# Fitting a helical minibinder to a rattlesnake phospholipase A2

A tryptophan in a loop near the C-terminus lends its broad indole ring to this binding site on acidic phospholipase A2 Cvv-E6a, from Crotalus viridis viridis. A 69-residue minibinder was varied against the site one substitution at a time, and each variant was compared with the reference, meaning the best design up to that point. All structures and effects described here came from a prediction model, not from measurement, and real binding may differ.

Target sequence: SLVQFETLIMKIAGRSGLLWYSAYGCYCGWGGHGLPQDATDRCCFVHDCCYGKATDCNPKTVSYTYSEENGEIVCGGDNPCGTQICECDKAAAICFRDNIPSYSNKYWLFLPKNCRGDPEPC

Starting binder sequence: NKKEKKEKERYVKLIFEEFKTFSKEQKEKALIFVSMFLMQEIKNRGNFPKEVIEGVAVLVELMKKEVAK

Predicted complex (target, then binder):
């Protein structure tokens, strides 16, 4: 679920997803079009693609199971589609963490009208 | 249910504590954004569950008080 995604971003990247990643670039937020602006925006592009592959549940609402083992989030439980969403969220949170050094405030609250070009295929 | 309500309250508090660390300018901009997000989801009967929308509404009220300081 989106609540669990927020939790993973906080645990892995040390930041609130709502505050830092809900209106960033062209793909972090409500919708996506144009070319990803930077590495962080590309994390969101990949995450959007990942959600699109999970057709058996609603990515925003499905509750998934994970554990914390040796400082790592380990996805898994009784719901296969939930596990797919958990893996999507885990990968995005790691991607956010790894790209914090290049995160730029110029893409924070980026205006959708500035998102141009044909989107890359998933 | 009571477990979901407690979890929601915990997340709202964690997000708010991080928000408190923002500069005044960042706090003002974030408040406007989160408020606009909330209004759009209410108006359009958006894609988010009611529980998420309720949590964001509580967060917006806390953010307003913080910016007013």

## Around the target's Trp108 and Trp20

Due to the substitution of Lys29 to Leu, in the binder's second helix, the predicted interaction was undermined. Lysine had rested against the target's Trp108, whereas the variant could not be placed reliably on the target. A long, positively charged side chain may suit that ring better than a branched hydrocarbon. The starting design remained the reference.

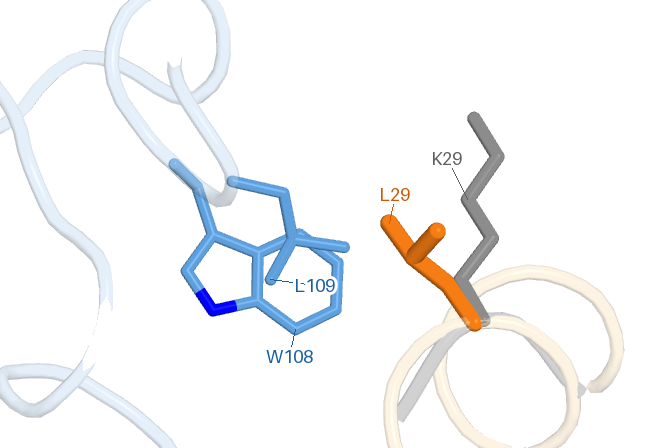
Lys29 to Leu, overlaid on the earlier design's pose, with the old side chain in gray, the new one in orange and target residues Trp108 and Leu109 in blue. Each close-up shows one of several predicted models, with close polar atoms joined by dashes; some don't hold up in repeat predictions, and the text doesn't count them.

Introduced one turn earlier in the same helix, Gln26 to Leu was a setback for modelled binding. Glutamine had also lain against the target's Trp108, and no convincing complex emerged with leucine. Its polar amide perhaps suited a partly exposed position, and it was retained.

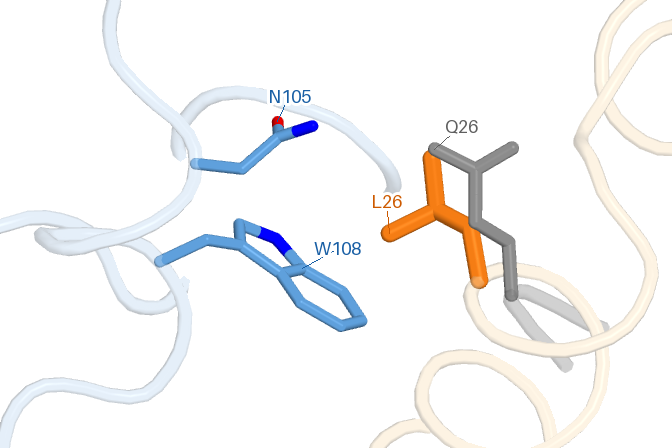
Gln26 to Leu, with the target's Asn105 and Trp108.

If Phe22 to Thr was made, in the loop between the binder's first two helices, binding was likely to be poorer. Phenylalanine had covered the target's Leu19 and Trp20, a greasy pair that small, polar threonine probably could not span. The variant's placement was uncertain, and it was dropped.

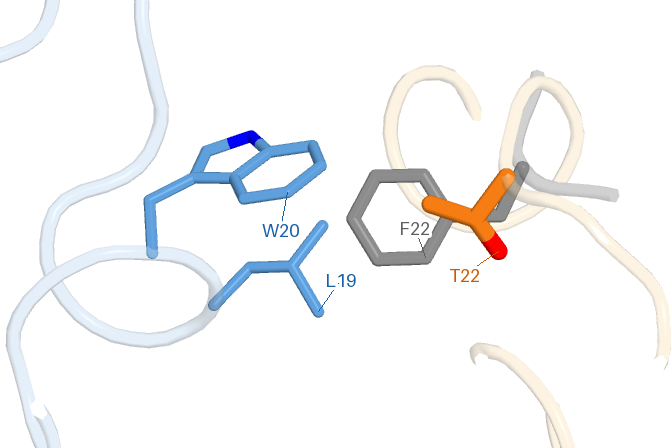
Phe22 to Thr, with the target's Leu19 and Trp20.

## Along the target's N-terminal helix and neighbouring loops

For Phe48 to His, in the loop after the binder's second helix, predicted binding was steady. The position exchanged contact with the target's Leu2 for contact with its Lys60, while the binder's Phe37 picked up target Leu18. These gains may have offset the loss, and the reference stood.

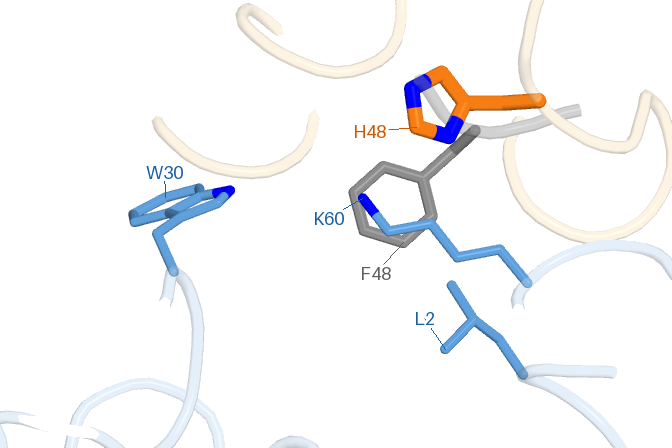
Phe48 to His, with the target's Leu2, Trp30 and Lys60.

What Phe22 to Val produced, back in the binder's first loop, was weaker computed binding, with no dependable arrangement of the two chains. Valine resembles threonine in shape but is nonpolar, so hydrophobicity alone seemed insufficient. Covering the target's Leu19 and Trp20 probably took the reach or flat face of phenylalanine, which stayed.

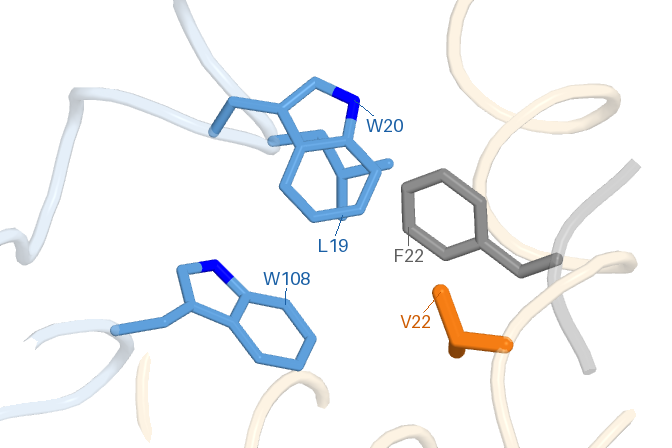
Phe22 to Val, with the target's Leu19, Trp20 and Trp108.

With Glu7 to Gln, in the binder's first helix, the modelled interaction was undisturbed. Neither side chain made lasting contact with the target, which may be why removing the charge mattered little. The substitution was not kept.

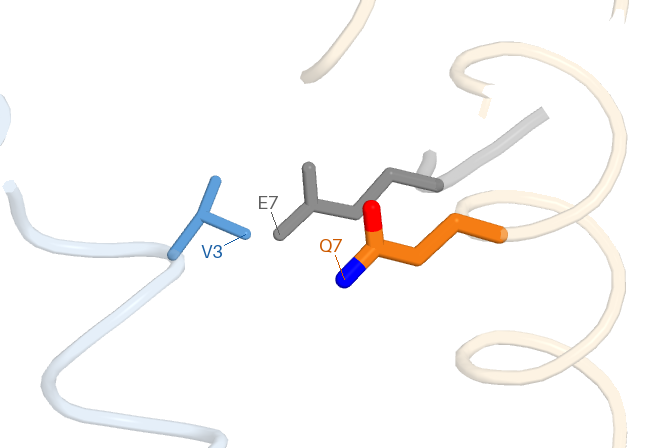
Glu7 to Gln, with the target's Val3.

Introduced into the binder's second helix, Gln40 to Arg was a neutral change for predicted binding. Both side chains end in a flat polar group, and both leaned on the target's Trp30. The binder's Phe48 also reached target Lys60, without evident benefit, and the reference was unchanged.

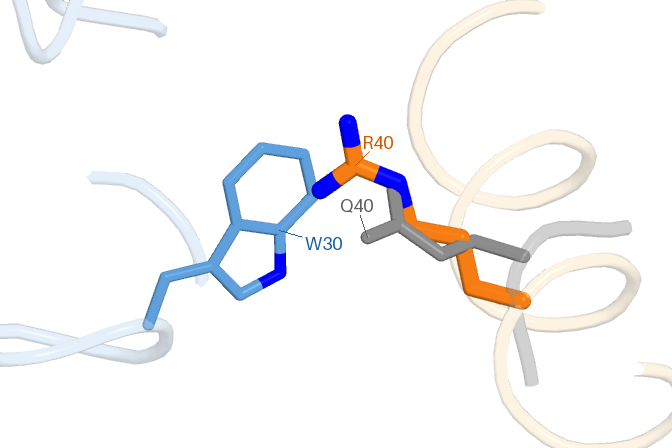
Gln40 to Arg, with the target's Trp30.

If Glu18 to Ser was made in the binder's first helix, binding was expected to be poorer. Glutamate had nestled against the target's Arg15, Ser16 and Leu19, forming hydrogen bonds to the Ser16 backbone and to Trp20. Serine was probably too short to bridge those partners. The model found no reliable fit, and glutamate stayed.

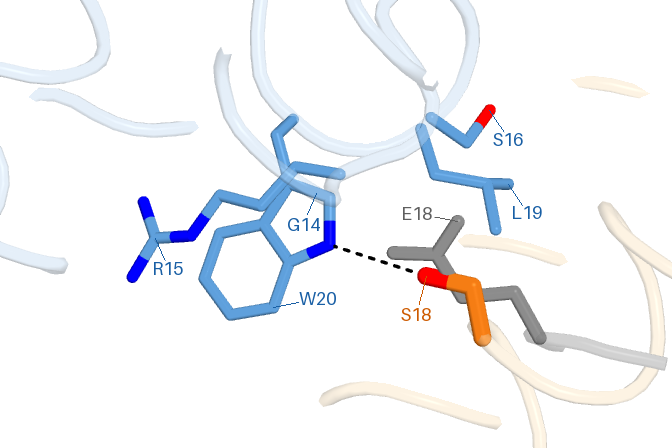
Glu18 to Ser, with the target's Arg15, Ser16, Leu19 and Trp20.

## The face of the binder's second helix

For Phe33 to Ile, predicted binding was much higher. Phenylalanine had touched the target's Ser22, Ala23 and Leu109; isoleucine gave up Ser22, kept the others and added Trp108. Nearby, the binder's Lys29 gained hydrogen bonds to the target backbone at Asn105 and Trp108, and the binder's Ile32 met target Leu109. The smaller hydrophobic side chain apparently let the helix settle against this loop. This variant became the reference.

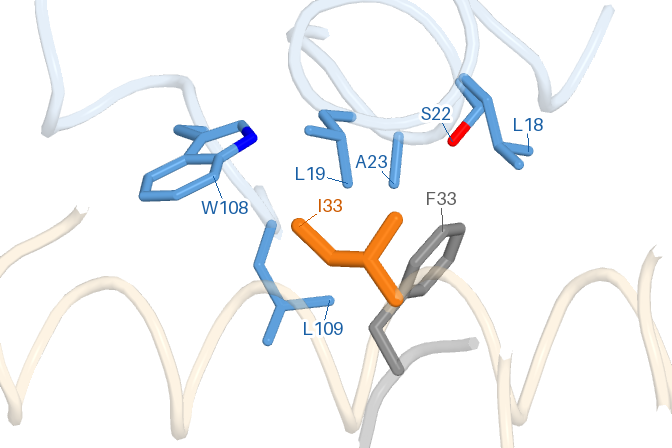
Phe33 to Ile, with target residues including Ser22, Ala23, Trp108 and Leu109.

What Asn47 to Asp produced, at the end of this helix, was essentially unaltered binding in the model. Asparagine had grazed the target's Asn58 and Thr61, and aspartate sat more fully against Thr61. The closer contact brought no clear advantage and the substitution was not adopted.

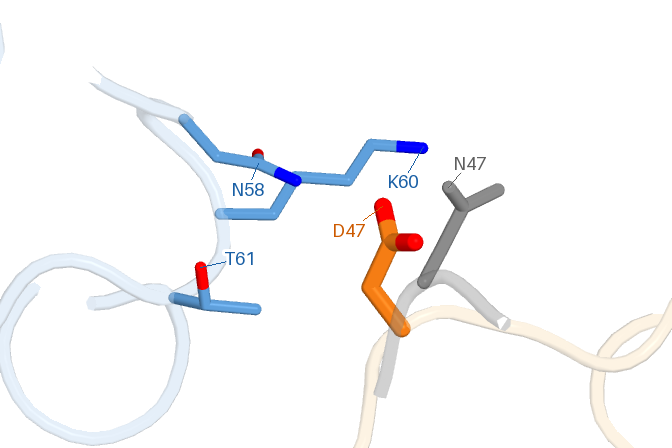
Asn47 to Asp, with the target's Asn58, Lys60 and Thr61.

Due to Ala30 to Lys, the predicted interaction was severely undermined. The binder's alanine had sat against the target's Trp108. Lysine kept that contact, reached target Leu19 and hydrogen-bonded to its backbone, but the first helix's contacts changed too. The binder's Tyr11 lost target Val3 and its hydrogen bond to Thr7 while gaining Met10; binder Glu18 lost its packing against target Ser16, and binder Phe19 gained target Leu19. A long side chain in a small space may have shifted the whole binder, so alanine was retained.

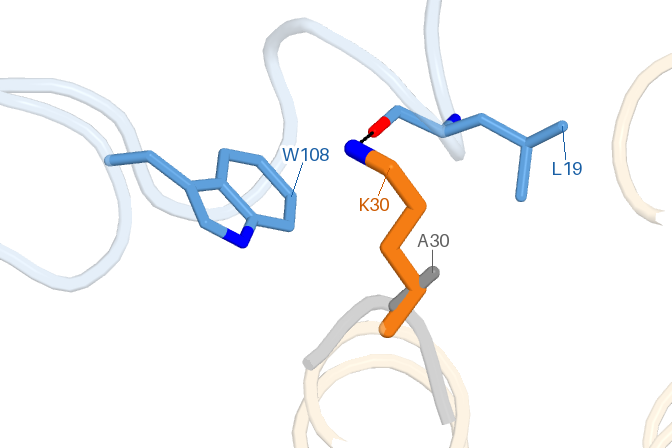
Ala30 to Lys, with the target's Leu19 and Trp108.

Introduced into this binder, Lys29 to Ile was a major setback for computed binding. Lysine by now lay against the target's Trp108 and Leu109 and hydrogen-bonded to the backbone of Asn105 and Trp108. Isoleucine, like leucine before it, gave no trustworthy complex and was discarded, suggesting that lysine's reach and amino group mattered.

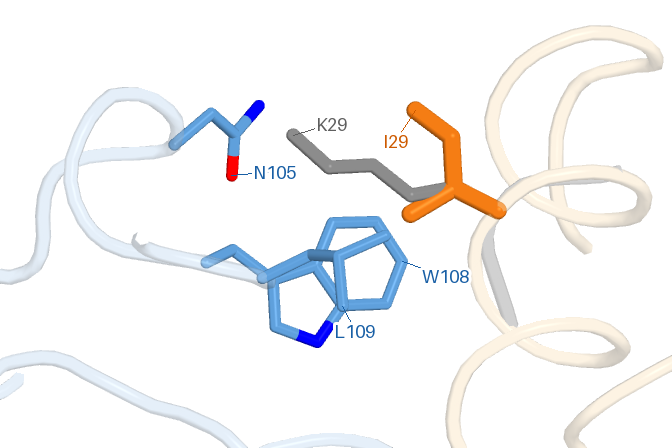
Lys29 to Ile, overlaid on the earlier design's pose, with the target's Asn105, Trp108 and Leu109.

## The face of the binder's first helix

If Glu18 to Ile was made, binding was likely to be far poorer. An isoleucine side chain cannot reproduce glutamate's hydrogen bonds to the target's Ser16 backbone and Trp20, which plausibly explained why the variant had no well-defined position. It was set aside.

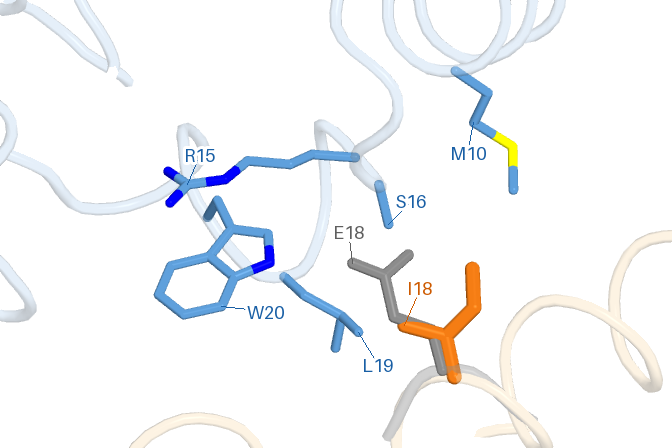
Glu18 to Ile, overlaid on the earlier design's pose, with target residues including Arg15, Ser16, Leu19 and Trp20.

For Tyr11 to Leu, modelled binding was much higher. Tyrosine had contacted the target's Val3 and Thr7, with a hydrogen bond to the latter, while leucine rested on target Glu6 instead. The binder's Lys29 also lost its hydrogen bond to the target's Asn105 backbone. These contacts did not explain the gain, although compact, helix-favoring leucine may have fitted more easily between the two helices. The variant became the reference, carrying both Leu11 and Ile33.

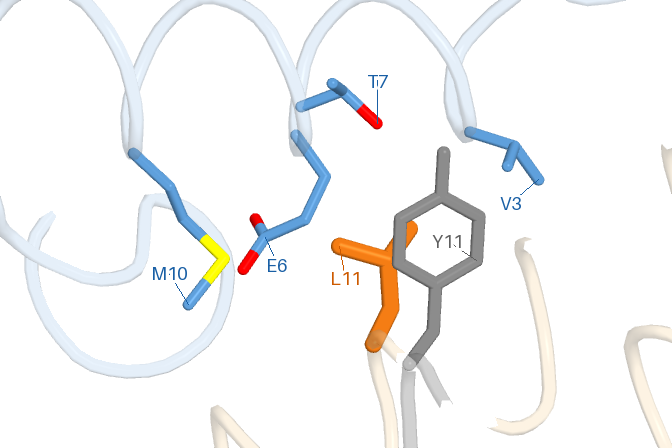
Tyr11 to Leu, with the target's Val3, Glu6, Thr7 and Met10.

What Glu7 to Asp produced was practically unaltered predicted binding. The binder's glutamate had only brushed the target's Thr7, and the shorter aspartate had no consistent partner. The position again seemed peripheral, and the reference stood.

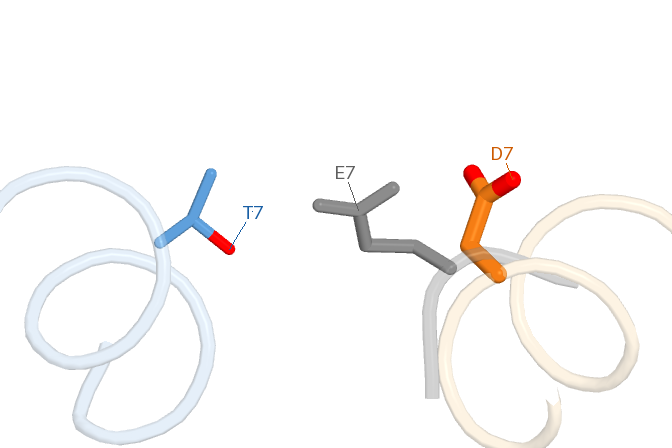
Glu7 to Asp, with the target's Thr7.

Due to Glu18 to Val, the computed interaction was badly undermined, and the binder could not be positioned with confidence. Serine, isoleucine and valine all lack glutamate's length and carboxylate, so linking the target's Ser16 backbone to Trp20 probably depended on those features. Glutamate remained.

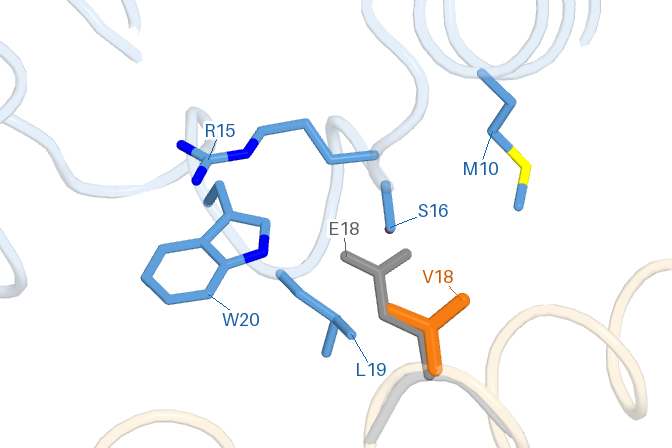
Glu18 to Val, overlaid on the earlier design's pose, with target residues including Arg15, Ser16, Leu19 and Trp20.

## The flanks of the binder's second helix

Introduced into this binder, Glu41 to Leu was an improvement for predicted binding. Glutamate had no stable target contact, and leucine only skimmed the target's Leu2. One turn away, however, the binder's Phe37 regained a contact with target Trp30 that it had made in the starting design. Removing a charge beside these nonpolar residues may have helped them pack. Leu41 was carried into the new reference.

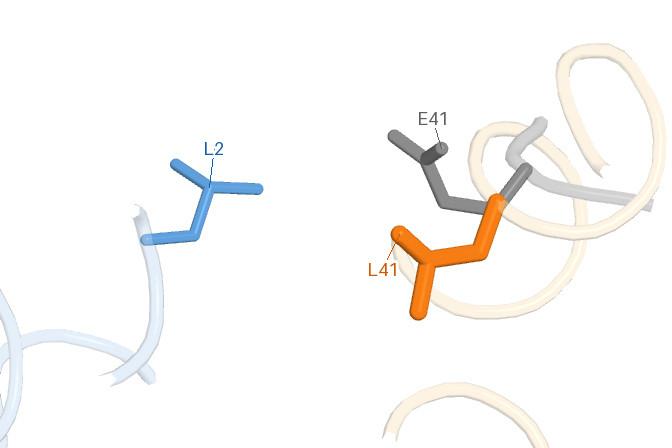
Glu41 to Leu, with the target's Leu2.

If Ile32 to Lys was made, binding was expected to be comparable. Both side chains lay against the target's Leu109, with lysine's hydrocarbon stem presumably standing in for isoleucine. The reference kept Ile32.

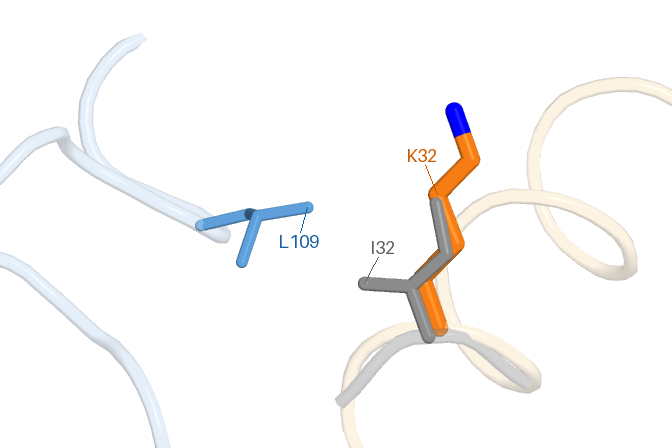
Ile32 to Lys, with the target's Leu109.

For Asn47 to Asp, tried again in this newer reference, modelled binding was steady. Either side chain made only glancing contact with the target's Thr61. A new contact between the binder's Lys8 and target Val3 brought no clear gain, and asparagine stayed.

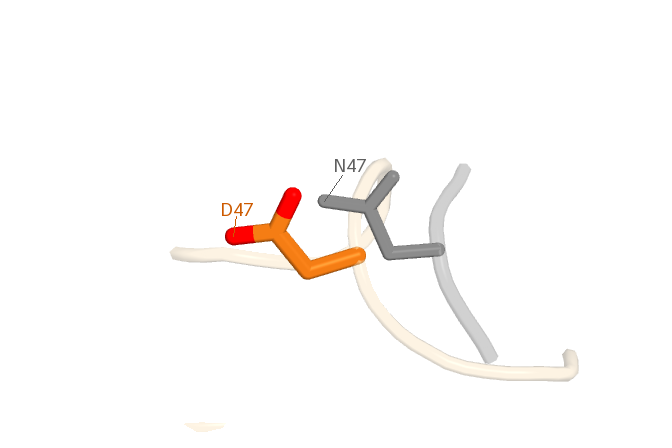
Asn47 to Asp, with no target residue near enough to be drawn.

## The interface as a whole

The best design combined Phe33 to Ile, Tyr11 to Leu and Glu41 to Leu. It was predicted to bind far better than the start, and its interface was modelled with confidence.

Final binder sequence: NKKEKKEKERLVKLIFEEFKTFSKEQKEKALIIVSMFLMQLIKNRGNFPKEVIEGVAVLVELMKKEVAK

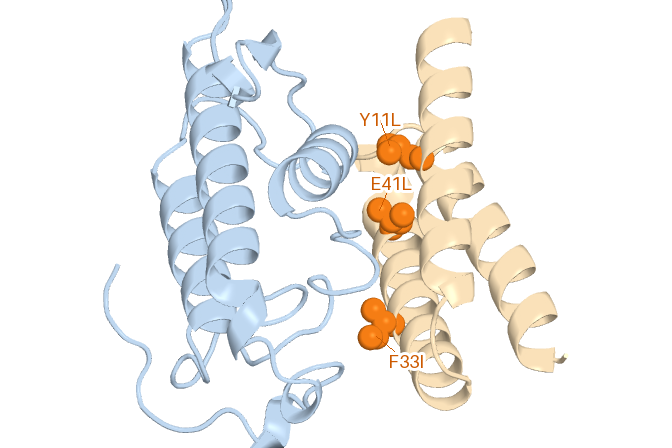
The final complex, with the target in pale blue, the binder in pale orange and the side chains that differ from the start as orange spheres.

The predictions favored a binder that held two patches of this target. At the target's Trp108 and Leu109, they preferred polar Gln26, long and charged Lys29, small Ala30 and aliphatic Ile33 on the binder. At the target loop from Arg15 to Trp20, they preferred the binder's Glu18 for its hydrogen bonds and Phe22 for its broad aromatic surface. Toward the target's N-terminal helix, leucine was favored over tyrosine at binder position 11 and over glutamate at 41. The binder's Leu14, Ile15, Val34, Met36 and Phe37 added nonpolar contacts, though they were never varied.

Binder positions 7, 32, 40, 47 and 48 tolerated the substitutions tried. The predictions argued against replacing Glu18 with a short or nonpolar residue, shrinking Phe22, placing a branched hydrocarbon at 26 or 29, or crowding position 30 with lysine, even though that lysine made new contacts of its own.